The starting design is an 85-residue minibinder directed at a DUF835 domain-containing protein from Thermococcus sp. CX2.

Target: MRDILPYLGGKEALAITRRPEVFEKRGIPYLWITKVEGKNTIHPTSLAPLLQKLVDSADQNTVIIFDGLEYLILENGFESVFKFLTTLKDKLILIGATLIVMLDPAAIEEKHLKLLEREFKWLDTKNKG

Starting design: MRRRVFDADSETRRRLFRLLTGLEPPEEIVRVELPDREPVSEDAEYYRVTFTFTDDGGSPFPALVQAPLPRGELEEAERLLEAAQ

The predicted pose of the binder on its target:
């Protein structure tokens, strides 16, 4: 079978996660979203520093994984997290990087889940020229 | 925007996920969606692939995956997914 994306080999993942043990077992580097200070941690309200760090370090071989978005929403409010994520998504598109956002439908309000899904479906035609 | 949903077998869905992300899927993938072949934007160099996962209880659990799929390789992804053997 042919490789569909010939540049998939050599991808490097970084997880931004509430469950560091999941990614440690897989050998995936991570930042633990937590208020506890530590070497591989990120404070849940430090969204702007996180955005800058991710954009500065990402390239076309980078895979960014978000696990625990519901905790970020709890700590910052949905609007702030949504703006952060849409900005990150657009910048990663320009870079050619991969973004994975893991959602727990039981932990996120239905209205917010719908907005997230729309953003990632390469939105409808409202601004089509 | 229309998305095309595929019922490829489990191993094929996992293989596509690995090809796009370089990672093993964290859960069973129950759905793969591809965009239409002809996007409205002329500046699109890539497309998005969406994967839907399920947990041990069988409930759908979406992961929103934005992975680049070069414009010229969309047909091969379709063939991979349609080869449900």
């Amino acid at each position: 079978m042919r490789d569909i994306l010939p540049y998939l080999g050599g991808k490097e993942a970084l997880a931004i996660t509430r469950r560091p043990e999941v990614f440690e077992k897989r050998g995936i580097p991570y930042l633990w979203i937590t208020k506890v200070e530590g070497k591989n941690t990120i404070h849940p309200t430090s969204l702007a520093p996180l955005l800058q760090k991710l954009v500065d370090s990402a390239d076309q071989n980078t895979v960014i994984i978000f696990d625990g978005l519901e905790y970020l929403i709890l700590e910052n409010g949905f609007e702030s997290v949504f703006k952060f994520l849409t900005t990150l998504k657009d910048k990663l598109i320009l870079i050619g990087a991969t973004l994975i956002v893991m959602l727990d439908p039981a932990a996120i309000e239905e209205k917010h889940l719908k907005l997230l899904e729309r953003e990632f479906k390469w939105l409808d035609t409202k601004n089509k020229g | 925007m229309r998305r095309r949903v595929f019922d490829a077998d489990s191993e094929t869905r996992r293989r596509l996920f690995r090809l796009l992300t370089g990672l093993e899927p964290p859960e069973e993938i129950v759905r793969v969606e591809l965009p239409d072949r002809e996007p409205v934007s002329e500046d699109a160099e890539y497309y998005r692939v969406t994967f839907t996962f399920t947990d041990d209880g069988g409930s759908p659990f979406p992961a929103l995956v934005q992975a680049p799929l070069p414009r010229g390789e969309l047909e091969e992804a379709e063939r991979l997914l349609e080869a449900a053997q």

The binder's third strand pairs with the target's backbone, with P62, L64 and Q66 hydrogen-bonding to target L103, V101 and L99. On one side, binder T21 and V65 cover target I100; on the other, binder Y46, R48, L64 and Q66 meet a surface that includes target I93 and F120. All structures and binding effects here are model predictions, and experiments might show otherwise. Each variant is compared with the reference, the best design up to that point.

## Position 65

V65F is predicted to bind more weakly than the reference. Valine lies against target I100 from the pairing strand, whereas the phenylalanine variant cannot be placed reliably. The ring is probably too bulky for this spot.

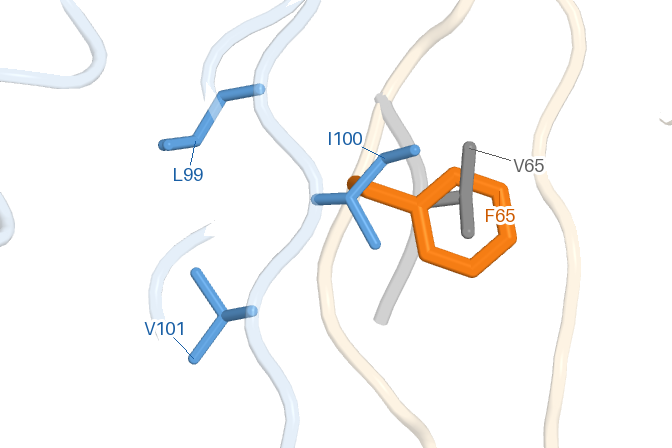
V65F beside target L99, I100 and V101, with the old side chain gray, the new one orange and target residues blue. Only one of the repeated predictions is pictured each time, with dashes for its possible hydrogen bonds; some don't hold up in repeat predictions, and the text doesn't count them.

## Positions 3, 24 and 66

R3F+E24R+Q66R is predicted to weaken binding greatly, and its pose is uncertain. Binder R3 and E24 are peripheral, but Q66 hydrogen-bonds to the backbone of target K89 and contacts I93 and F120. Arginine would put a positive charge beside that lysine, a plausible but unisolated cause.

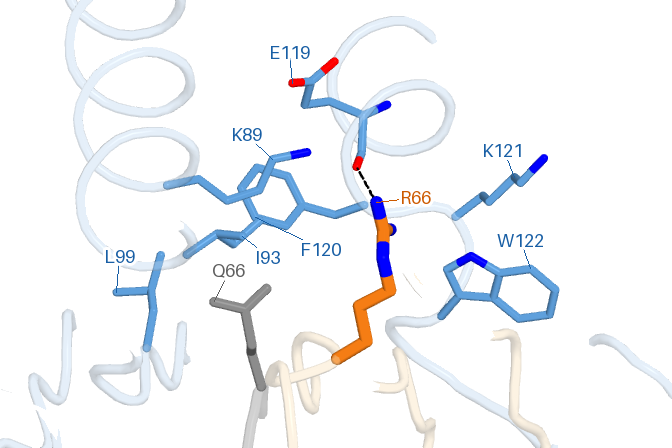
Q66R with target K89, I93, L99, F120 and neighbors.

## Positions 61, 73 and 80

F61I+E73R+L80Y is an affinity-neutral change in the model. Isoleucine gives up the phenylalanine's contact with target P105, which therefore seems dispensable. Positions 73 and 80, in the binder's second helix, stay clear of the target. The reference stands.

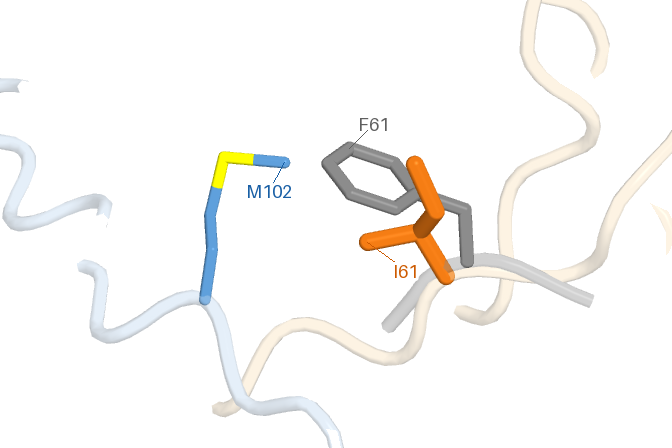
F61I near target M102, with the old binder laid onto the new pose.

## Positions 22, 48 and 77

G22L+R48D+A77I is expected to bind less tightly than the reference. Aspartate removes a like-charge pairing with target K89, but also the arginine that lies against F120 and bonds to its backbone. With no dependable pose, the noncontacting binder positions 22 and 77 cannot be excluded as causes.

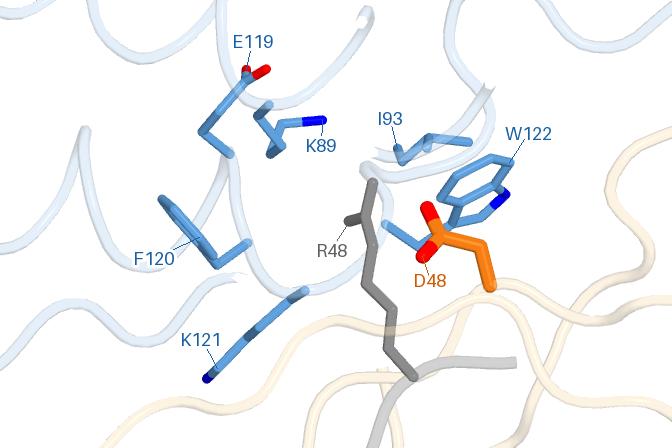
R48D near target K89, I93 and F120, with the variant laid onto the earlier pose.

## Position 68

P68A is predicted to leave binding essentially unchanged. Proline rests on target G96 at the end of the pairing strand; alanine only grazes it, while binder A63 gains contact with target M102. The proline appears replaceable, though the mutation is not kept.

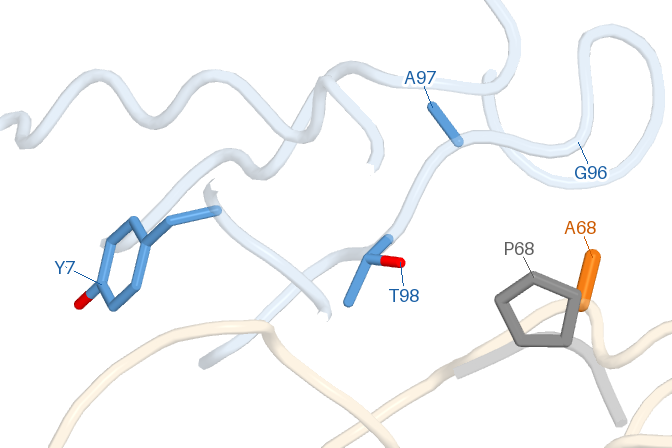
P68A with target Y7, G96, A97 and T98.

## Positions 19, 25 and 66

L19M+P25K+Q66R sharply reduces computed affinity and leaves the pose unresolved. Binder L19 only brushes target L5 and L8, as P25 does target R26. Q66R recurs with different companions, strengthening the suspicion that arginine is unwelcome beside target K89.

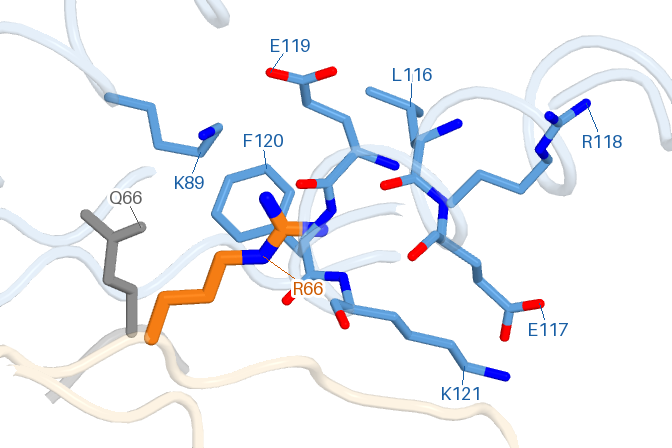
Q66R near target K89, L116 and F120, with the variant laid onto the earlier pose.

## Position 35

P35L is predicted to bind far more tightly and becomes the reference. Proline in the binder's first strand makes no lasting contact, whereas leucine reaches target K121, presumably along its aliphatic stem. The pose shifts, and binder A63 meets target M102. Restoring a backbone NH may also regularize the strand.

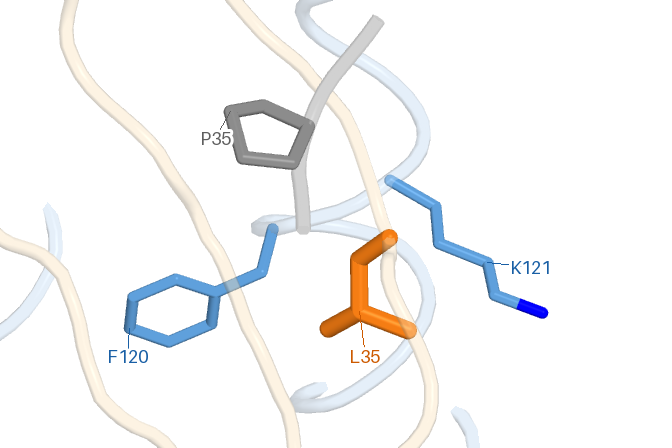
P35L with target F120 and K121, with the old binder laid onto the new pose.

## Positions 17, 38 and 63

F17L+E38S+A63R is predicted to weaken binding severely, with no trustworthy pose. Binder F17 and E38 lightly touch target I100 and I93, respectively. A63 sits against target M102, where a long, charged arginine may not fit, although the three effects are inseparable.

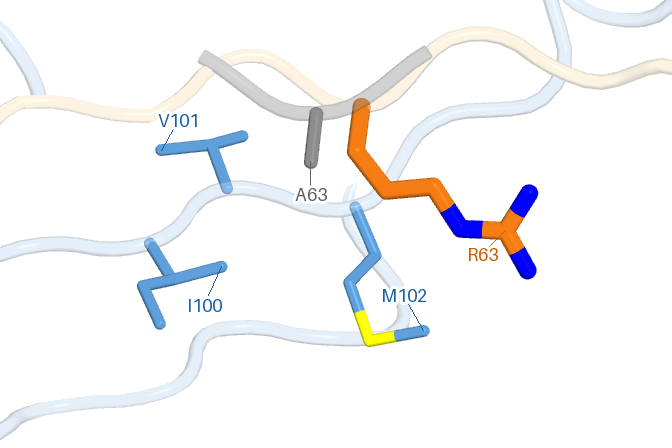
A63R with target I100, V101 and M102.

## Positions 35, 36 and 68

L35W+D36H+P68N is affinity-reducing in the model. Tryptophan keeps the contact with target K121, histidine removes a like charge near target D124, and N68 adds hydrogen bonds involving target K11 and G96. Binder L23, however, loses target A13. That hydrophobic loss may outweigh the polar gains.

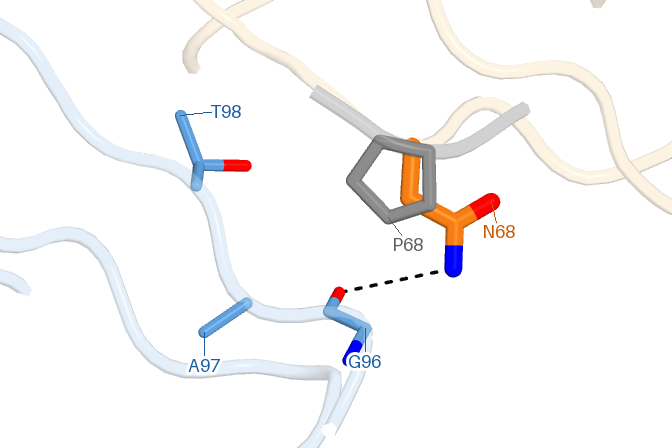
P68N with target G96, A97 and T98.

## Positions 1, 59 and 68

M1S+S59R+P68V is expected to bind more tightly, and all three mutations are carried forward. Only valine contacts the target, adding hydrophobic I93 to G96. In the shifted pose, binder L35 reaches target W122 and D36 forms a salt bridge with target K121, while binder P62 and L64 lose packing against target L103. The gain may reflect this repositioning as much as the valine.

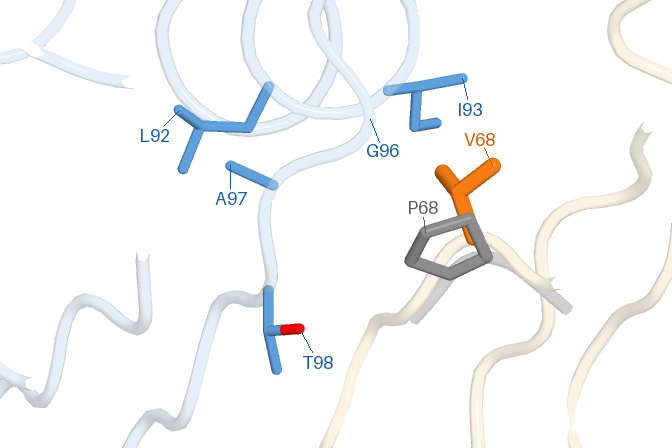
P68V with target L92, I93, G96, A97 and T98.

## Positions 1, 35 and 68

S1M+L35P+V68P is predicted to weaken binding greatly. These reversions cost position 35 its contacts with target K121 and W122, position 68 its contact with I93, and binder D36 its salt bridge. New contacts in the shifted pose, including binder M1 with target W122 and an R59 salt bridge to target D104, do not compensate. This agrees with the earlier effect of P35L alone.

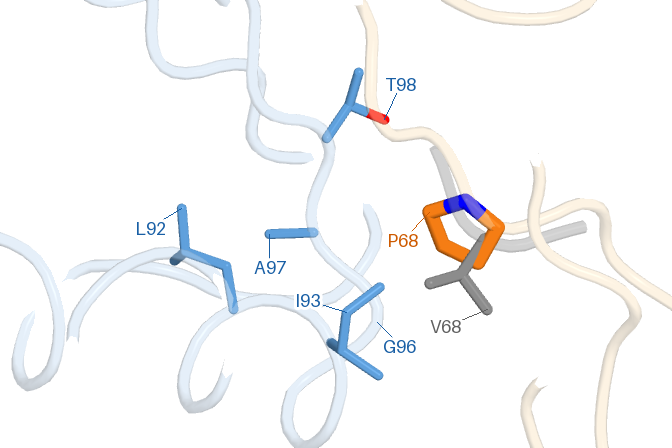
V68P with target L92, I93, G96, A97 and T98.

## Position 23

L23I lowers modelled affinity. Leucine in this binder loop lies on target A13, whereas isoleucine meets L8 instead. The pose shifts, recovering packing on target L103 but breaking the binder's L35 contact with W122 and D36 salt bridge with K121. Side-chain branching here seems to influence how the whole binder sits.

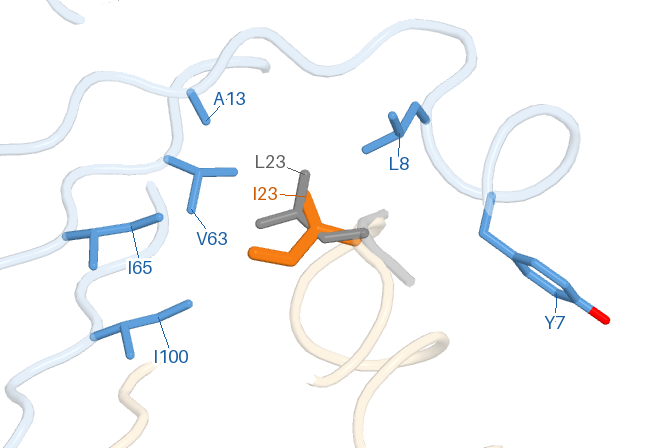
L23I among target L8, A13, I65, I100 and neighbors.

## Position 67

A67T is predicted to bind about as well as the reference and is not retained. Threonine keeps alanine's contact with target T98 and adds a hydrogen bond to it, which perhaps only repays the cost of displacing water.

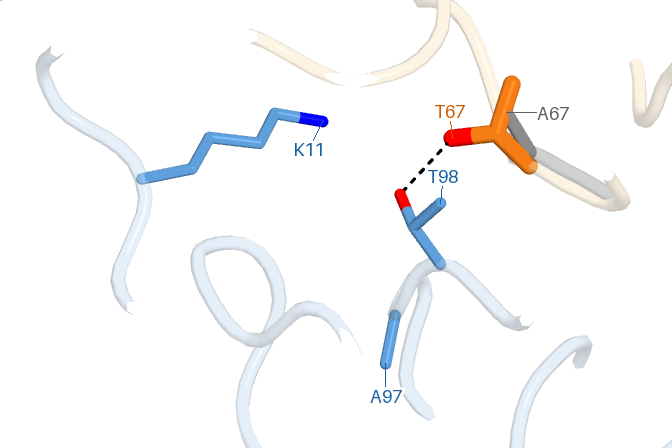
A67T with target K11, A97 and T98.

## Positions 22, 64 and 67

G22Y+L64V+A67H is predicted to weaken binding substantially, and no reliable pose emerges. Valine shortens the side chain that reaches target F120 and W122. Tyrosine and histidine add bulk near target K11 and T98, respectively. Either lost packing or crowding could be responsible.

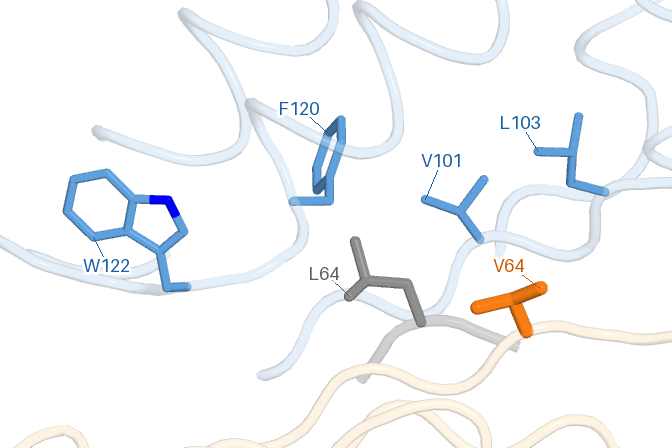
L64V with target V101, L103, F120 and W122.

## Positions 23, 35 and 64

L23K+L35I+L64D is strongly affinity-reducing in the model, with an uncertain pose. Charges replace the leucines facing target A13 and F120, where burying them would probably be costly. Isoleucine also reshapes the side chain that meets target K121 and W122, so no mutation can be singled out.

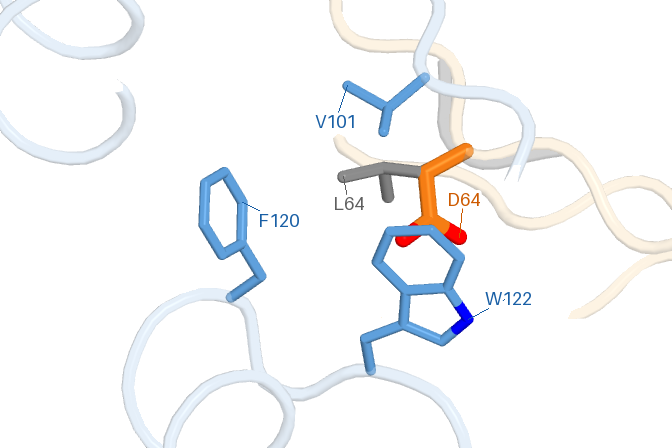
L64D near target V101, F120 and W122, with the variant laid onto the earlier pose.

## Positions 17, 46 and 48

F17W+Y46W+R48G is predicted to bind more tightly and becomes the reference. W17 rests firmly on target I100, which phenylalanine only skims. W46 extends tyrosine's contact with target I93 to F120, K121 and W122. Glycine removes the positive charge near target K89 and may make room for that ring, though no mutation is isolated. As the pose shifts, binder L35 moves from target W122 to F120, D36 trades its salt bridge for a hydrogen bond to the W122 backbone, and V68 leaves target I93.

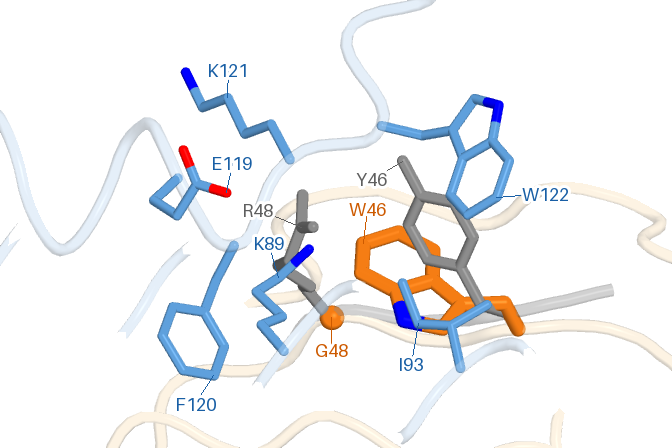
Y46W+R48G with target K89, I93, F120, W122 and neighbors.

## What the target asks of a binder

The best design carries M1S+F17W+P35L+Y46W+R48G+S59R+P68V. Its interface is modelled with confidence, and it is predicted to bind far more tightly than the start.

Final design: SRRRVFDADSETRRRLWRLLTGLEPPEEIVRVELLDREPVSEDAEWYGVTFTFTDDGGRPFPALVQAVLPRGELEEAERLLEAAQ

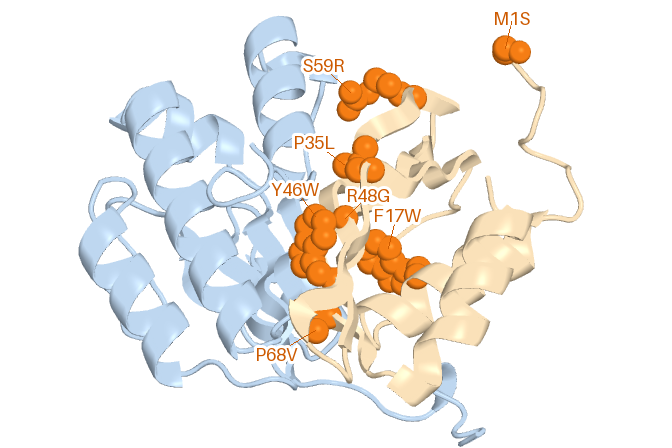
The final complex, with the target pale blue, the binder pale orange and side chains that differ from the start as orange spheres.

The predictions favor a strand paired to target L99, V101 and L103 through binder positions 66, 64 and 62, with hydrophobic cover on both sides. On one side, binder W17, T21 and V65 cover target I100, L23 reaches A13, and the small A63 meets M102. On the other, binder L35, W46 and L64 gather around target F120, with tryptophan also spanning I93 and W122, while the neutral Q66 hydrogen-bonds to K89. Leucine at 35 is the best-supported single gain; tryptophans at 17 and 46 and glycine at 48 are supported only together. Position 67 tolerates threonine, and 68 accepts alanine or valine.

The predictions argue against proline at 35, phenylalanine at 65 and isoleucine at 23. On evidence from combined mutations only, they also disfavor arginine at 63 or 66, charge at 23 or 64, and shortening L64. Extra hydrogen bonds around positions 67 and 68 bring no predicted benefit in these variants.